Engineer: The target is Excinuclease ABC-like: MYFTYIIRCKDDSLYTGYTSNIVRRMNEHKLGINSKYTRAKGFEKLEVYFVTNTKSNAMKLEYYIKKLTRNKKLSIIKNPSILINLIDNKEDYIIGKEIEQLT

The starting minibinder is: SLVDGAIRYAERLAADFKNLTPKQRRKRKRFLRILKKAVREGELPPIIALYLIQQLARVSGWSEEEIKRQGEEVAAE

The predicted pose of the binder on its target:
């Protein structure tokens, strides 16, 4: 099980990544461990995540999101269905949202 | 337990997909099988699993009332 995610940093920047363990990765971002980006900018919150069964799907979605403008990423955070409806394999993903337990 | 409740919820959803193509049913059953394994093995917290099962139920034709009722049955265990 793999997760593609967007986090918000304390300086209001957005970071996209993927992981096989969303709880561990969010804790790493919160502590500034194994991520130069969130160590430098500070972790604020997990905005959205997308769950899939394969690493390939998670990596493809991460690559797609990283190429988007900030305004498009903000639109996806507000309505994640926008992203899933734009991709060919939309049925391979489940939309997730920030849960207090992850942060 | 919350683990057992999440597994039962996943199994009930897999038995009662609504208005799905055979391809959609196959993919969503596979997802639920992998999710159940992750919960059983401690790889995924059961509260996160329940959230994901509920999201999958919404896109699989379940009403909000069905989703709420099943969530309450899990919490009562």
């Amino acid at each position: 099980m793999y997760f593609t995610y967007i986090i918000r940093c304390k300086d209001d920047s957005l970071y996209t990544g993927y992981t096989s363990n969303i709880v561990r990765r969010m804790n790493e971002h919160k502590l500034g461990i194994n991520s130069k980006y969130t160590r430098a900018k500070g972790f604020e919150k997990l905005e959205v995540y997308f769950v899939t069964n394969t690493k390939s799907n998670a990596m493809k979605l991460e690559y797609y999101i990283k190429k988007l403008t900030r305004n498009k990423k903000l639109s996806i955070i507000k309505n994640p269905s926008i992203l899933i409806n734009l991709i060919d394999n939309k049925e391979d993903y489940i939309i997730g949202k920030e849960i207090e337990q992850l942060t | 337990s919350l683990v057992d409740g999440a597994i039962r919820y996943a199994e009930r959803l897999a038995a009662d997909f609504k208005n799905l193509t055979p391809k959609q049913r196959r993919k969503r059953k596979r997802f639920l099988r992998i999710l159940k394994k992750a919960v059983r093995e401690g790889e995924l917290p059961p509260i996160i699993a329940l959230y994901l099962i509920q999201q999958l139920a919404r896109v699989s034709g379940w009403s909000e009332e069905e989703i709420k009722r099943q969530g309450e049955e899990v919490a009562a265990e």

All structures and binding effects here are computed predictions, not measurements.

Binder Phe31 lies against target Met1, Val51, Asn53 and Ile94, Leu52 meets target Val51, and Ala14 has no steady partner. What would you anticipate from Ala14→Ile + Phe31→Ile + Leu52→Ala?

Analyst: A steep decline in predicted binding, with no reliable bound arrangement. Shrinking two hydrophobic contact residues may be responsible, but the changes cannot be separated.

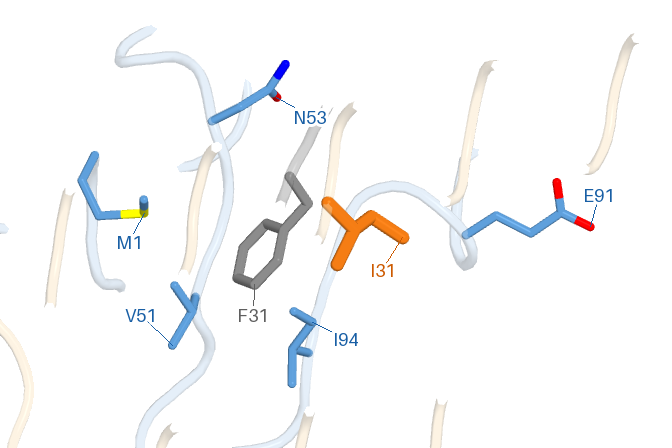
Phe31→Ile is shown with the old side chain gray, the new one orange, and target Met1, Val51, Asn53, Glu91 and Ile94 blue. Each close-up shows one of several predicted models, with close polar atoms joined by dashes; the description keeps to bonds found in a majority of the models.

Engineer: Binder Lys23 has no lasting target contact. Is Lys23→Glu + Phe31→Ile + Leu52→Ala predicted to bind more strongly?

Analyst: No, it appears to bind far more weakly, and its placement is uncertain. Suspicion falls on the two changes these mutants share.

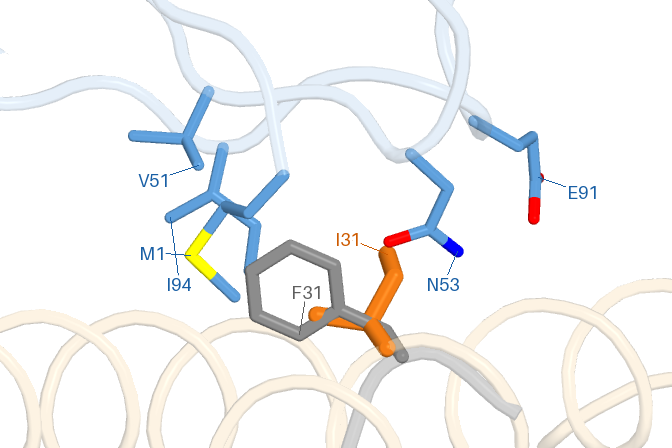
Phe31→Ile is overlaid on the earlier design's pose, near target Met1, Val51, Asn53 and Ile94.

Engineer: Binder Gln24 hydrogen-bonds to target Glu91, while Gln55 grazes target Ile94 and Ile95. How would you categorise Gln24→Tyr + Gln55→Ser?

Analyst: Strongly affinity-reducing, by prediction. No dependable complex emerges, so loss of the glutamine's hydrogen bond is only a possible cause.

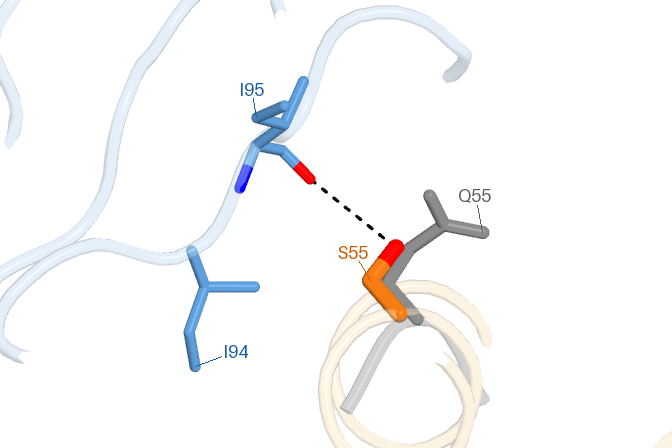
Gln55→Ser is shown beside target Ile94 and Ile95.

Engineer: Target Glu91 also forms a salt bridge with binder Arg28, and binder Arg30 brushes target Asn53. Summarise the consequence of Gln24→Lys + Arg28→Tyr + Arg30→Lys.

Analyst: Greatly reduced predicted binding, without a settled position on the target. Both partners of Glu91 are replaced, and tyrosine cannot supply arginine's positive charge, which may matter.

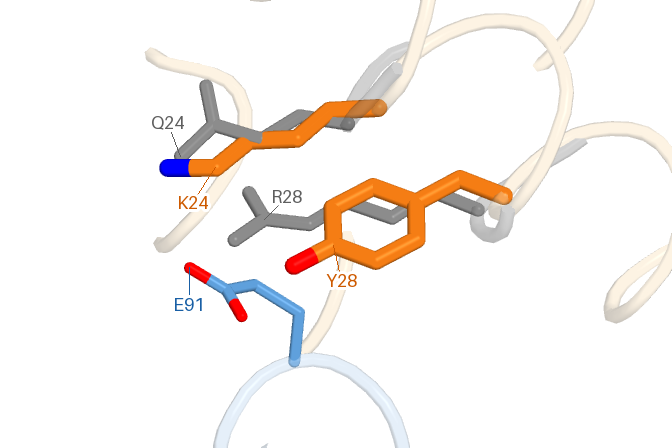
Gln24→Lys and Arg28→Tyr appear with target Glu91.

Engineer: Binder Leu56, in helix 3, rests on target Ile94. After Leu56→Arg, is binding more or less avid?

Analyst: Much less avid, the prediction suggests. The new contacts are unclear, but a charged group is probably costly against this hydrophobic residue.

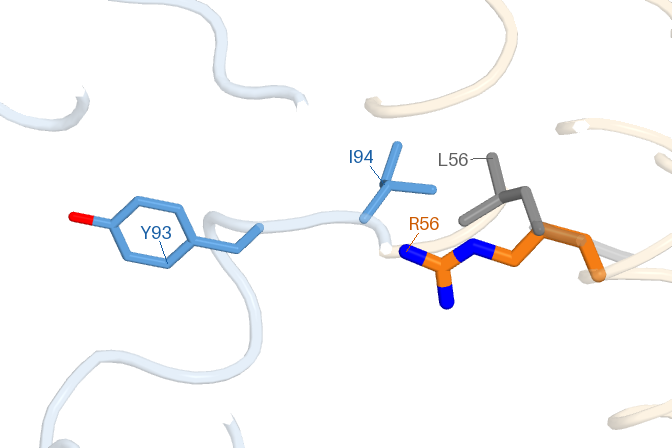
Leu56→Arg is drawn beside target Tyr93 and Ile94.

Engineer: Binder Ala6, in helix 1, has no steady target contact, and Leu52 touches target Val51. Is Ala6→Leu + Leu52→Ile likely to strengthen binding?

Analyst: Yes, that is the prediction, and this mutant becomes the current lead. Ile52 reaches target Val51 and Ile94, while Leu6 stays off the interface. Binder Phe31, Leu44 and Tyr51 gain target Thr52, Phe3 and Lys97 respectively, though Ile48 loses target Leu102. Isoleucine may reseat the helix while keeping it hydrophobic, but neither change is isolated.

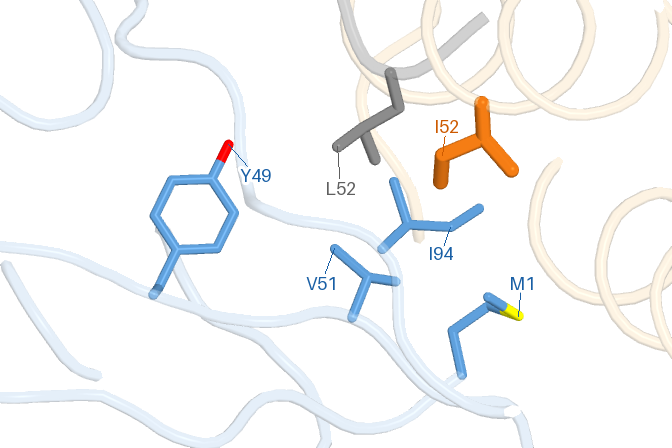
Leu52→Ile is shown with target Met1, Tyr49, Val51 and Ile94.

Engineer: Binder Gln55 now leans on target Ile94, while Leu13 and Phe17 lack steady partners. What would you expect from Leu13→Val + Phe17→Met + Gln55→Glu?

Analyst: An improvement in computed binding, so all three join the current lead. Glu55 still meets Ile94 and the other two remain uninvolved, so the contacts don't explain the gain.

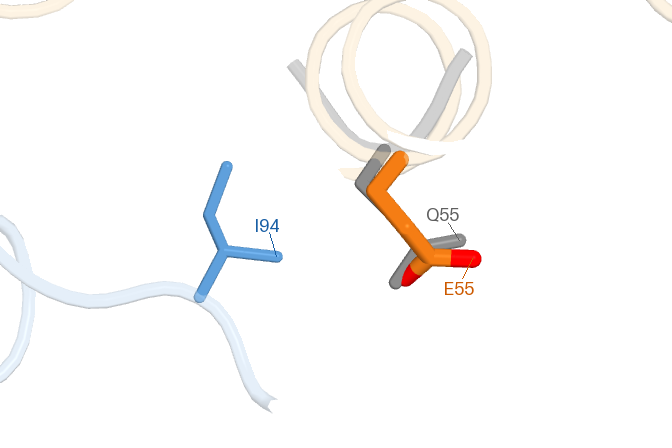
Gln55→Glu appears next to target Ile94.

Engineer: Binder Ile48, in helix 3, sits against target Ile99. Is Ile48→Leu predicted to bind more strongly?

Analyst: Yes, it appears to, and the current lead takes it on. Leu48 only skims target Phe3, Ile22, Tyr49 and Ile99, but binder Pro45 gains target Ile99, and Phe31 renews its contact with target Asn53. Moving the side chain's branch away from the backbone may let neighbouring residues settle better.

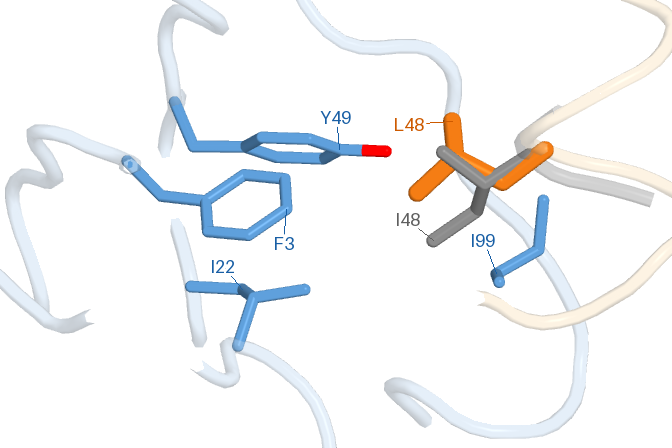
Ile48→Leu is shown among target Phe3, Ile22, Tyr49 and Ile99.

Engineer: Starting from those light contacts, how would you categorise binder Leu48→Phe?

Analyst: As sharply affinity-reducing in the predictions. The ring presses on target Ile22, Val23 and Leu102, while binder Pro45 loses target Ile99. Its bulk may disturb the surrounding fit, so closer contact at one position need not help the whole.

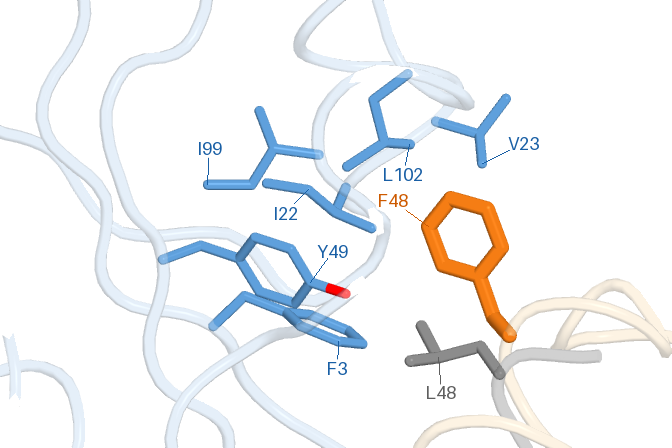
Leu48→Phe is drawn with target Ile22, Val23, Ile99 and Leu102.

Engineer: Binder Phe31 now spans target Met1, Val51, Thr52, Asn53 and Ile94, and Leu48 keeps its light contacts. Summarise the effect of Phe31→Ile + Leu48→Ile.

Analyst: Heavily reduced modelled binding, with no trustworthy placement. The mutant undoes a favourable change and removes the ring, and both may contribute.

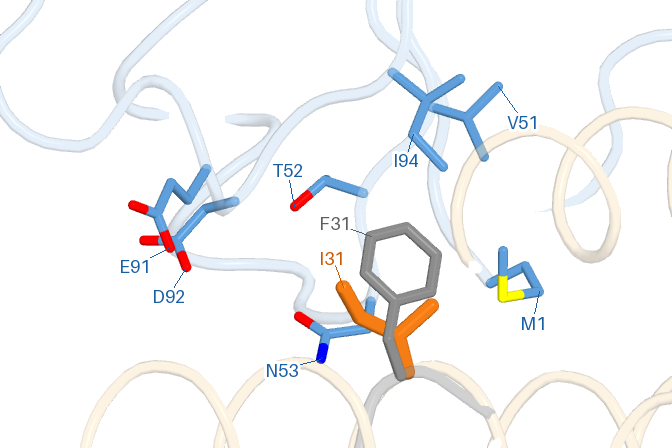
Phe31→Ile is laid onto the earlier design's pose beside target Met1, Val51, Thr52, Asn53 and Ile94.

Engineer: Binder Arg30, in helix 2, just reaches target Asn53. Does Arg30→Glu bind more or less avidly?

Analyst: Apparently neither; predicted binding looks unchanged, and the current lead keeps arginine. Glutamate touches Asn53 just as faintly, suggesting that charge matters little here.

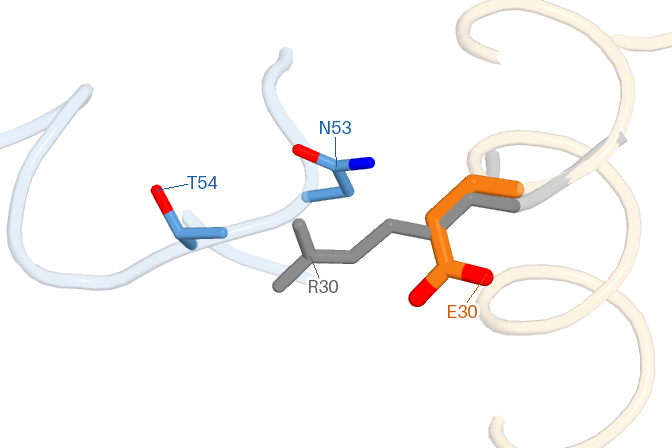
Arg30→Glu appears beside target Asn53 and Thr54.

Engineer: Binder Arg30 and Phe31 have those same partners, and Ile52 contacts target Val51. Is Arg30→Tyr + Phe31→Asp + Ile52→Arg likely to strengthen binding?

Analyst: No, it is expected to weaken it severely, and no convincing complex forms. Burying two charges against a largely hydrophobic patch would probably strip away their water without compensation.

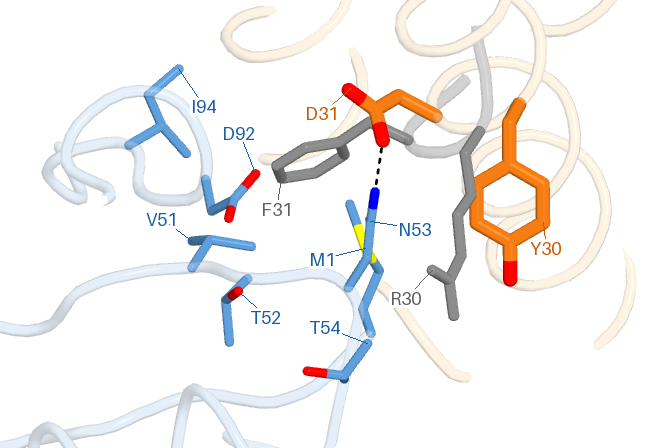
Phe31→Asp and Arg30→Tyr are shown near target Met1, Val51, Asn53 and Ile94.

Engineer: Binder Arg28 pairs with target Glu91, loop residue Leu44 grazes target Met1 and Phe3, and Leu48 skims the patch around target Ile22. What do you anticipate from Arg28→Met + Leu44→Phe + Leu48→Gly?

Analyst: A large predicted decline, with the binding geometry unresolved. The lost salt bridge, a bulkier loop residue or glycine loosening the helix could each contribute.

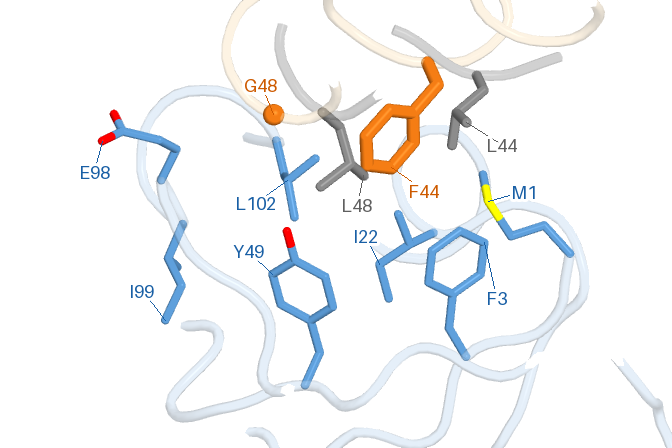
Leu44→Phe and Leu48→Gly appear with target Met1, Phe3, Ile22, Tyr49 and Ile99.

Engineer: Binder Gln24 still hydrogen-bonds to target Glu91, and Phe31 covers the patch around target Val51. Is Gln24→Tyr + Phe31→Met predicted to bind more strongly?

Analyst: No, it appears much weaker. Tyr24 touches Glu91 without the hydrogen bond, and Met31 keeps target Thr52, Asn53 and Ile94 but loses Met1 and Val51. Binder Lys27 gains a salt bridge to Glu91, which seemingly cannot offset those losses.

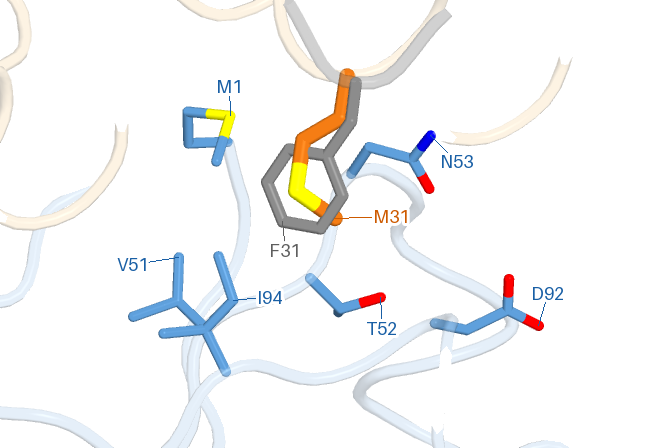
Phe31→Met is drawn among target Met1, Val51, Thr52, Asn53 and Ile94.

Engineer: At that same patch, how would you categorise binder Phe31→Ile alone?

Analyst: Strongly affinity-reducing, as computed, with no well-defined docking. This change suffices for a large loss, so it could account for the earlier mutants containing it. Isoleucine is hydrophobic too, but presumably lacks the ring's reach and flat face.

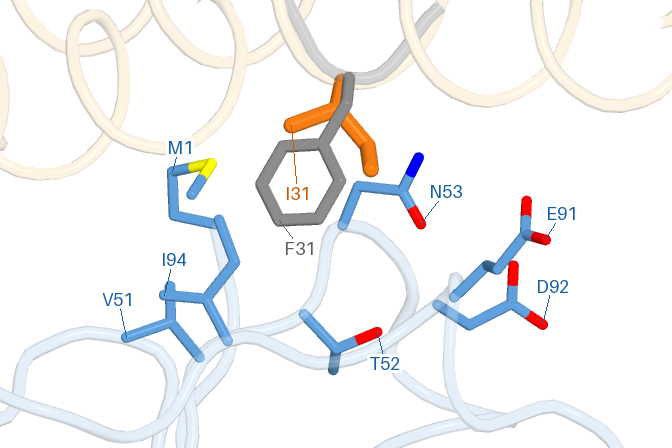
Phe31→Ile is superimposed on the earlier design's pose, with target Met1, Val51, Thr52, Asn53 and Ile94.

Engineer: Binder Leu35, in helix 2, now only brushes target Met1. Summarise the consequence of Leu35→Ala.

Analyst: Essentially unaltered predicted binding, so the current lead stays. Alanine keeps a faint contact with Met1, suggesting that leucine's extra bulk adds little.

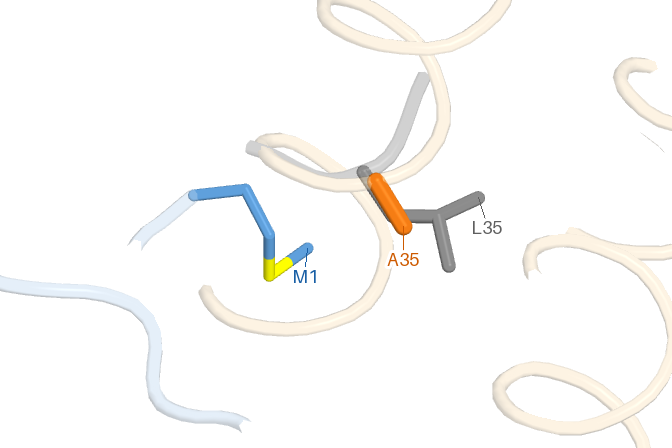
Leu35→Ala is shown beside target Met1.

Engineer: Which design is best overall?

Analyst: The one carrying Ala6→Leu + Leu13→Val + Phe17→Met + Ile48→Leu + Leu52→Ile + Gln55→Glu, which is predicted to bind far better than the start: SLVDGLIRYAERVAADMKNLTPKQRRKRKRFLRILKKAVREGELPPILALYIIQELARVSGWSEEEIKRQGEEVAAE

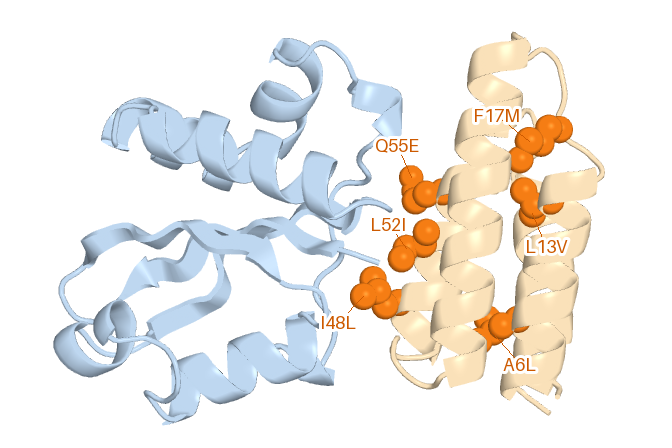
The final complex shows the target in pale blue and the binder in pale orange, with changed side chains as orange spheres.

Engineer: What does this target want from a binder?

Analyst: The predictions favour a hydrophobic centre, with binder Phe31 spread across target Met1, Val51, Thr52, Asn53 and Ile94. Around it, binder Ile34 meets target Met1 and Asn53, Ile52 meets target Val51, and Tyr51, Glu55 and Leu56 gather on target Ile94. Tyr51 also hydrogen-bonds to the backbone of target Ile95. Binder Pro45 and Ile47 cover target Ile99, and nearby position 48 does better with leucine than with isoleucine or phenylalanine.

They also favour keeping polar partners for the target's acidic residues: binder Gln24 and Arg28 for Glu91, and Lys27 for Asp92, although no mutant isolates their value. Binder positions 30 and 35 look tolerant. The clearest things to avoid are losing the ring at 31, adding one at 48, and putting arginine at 56.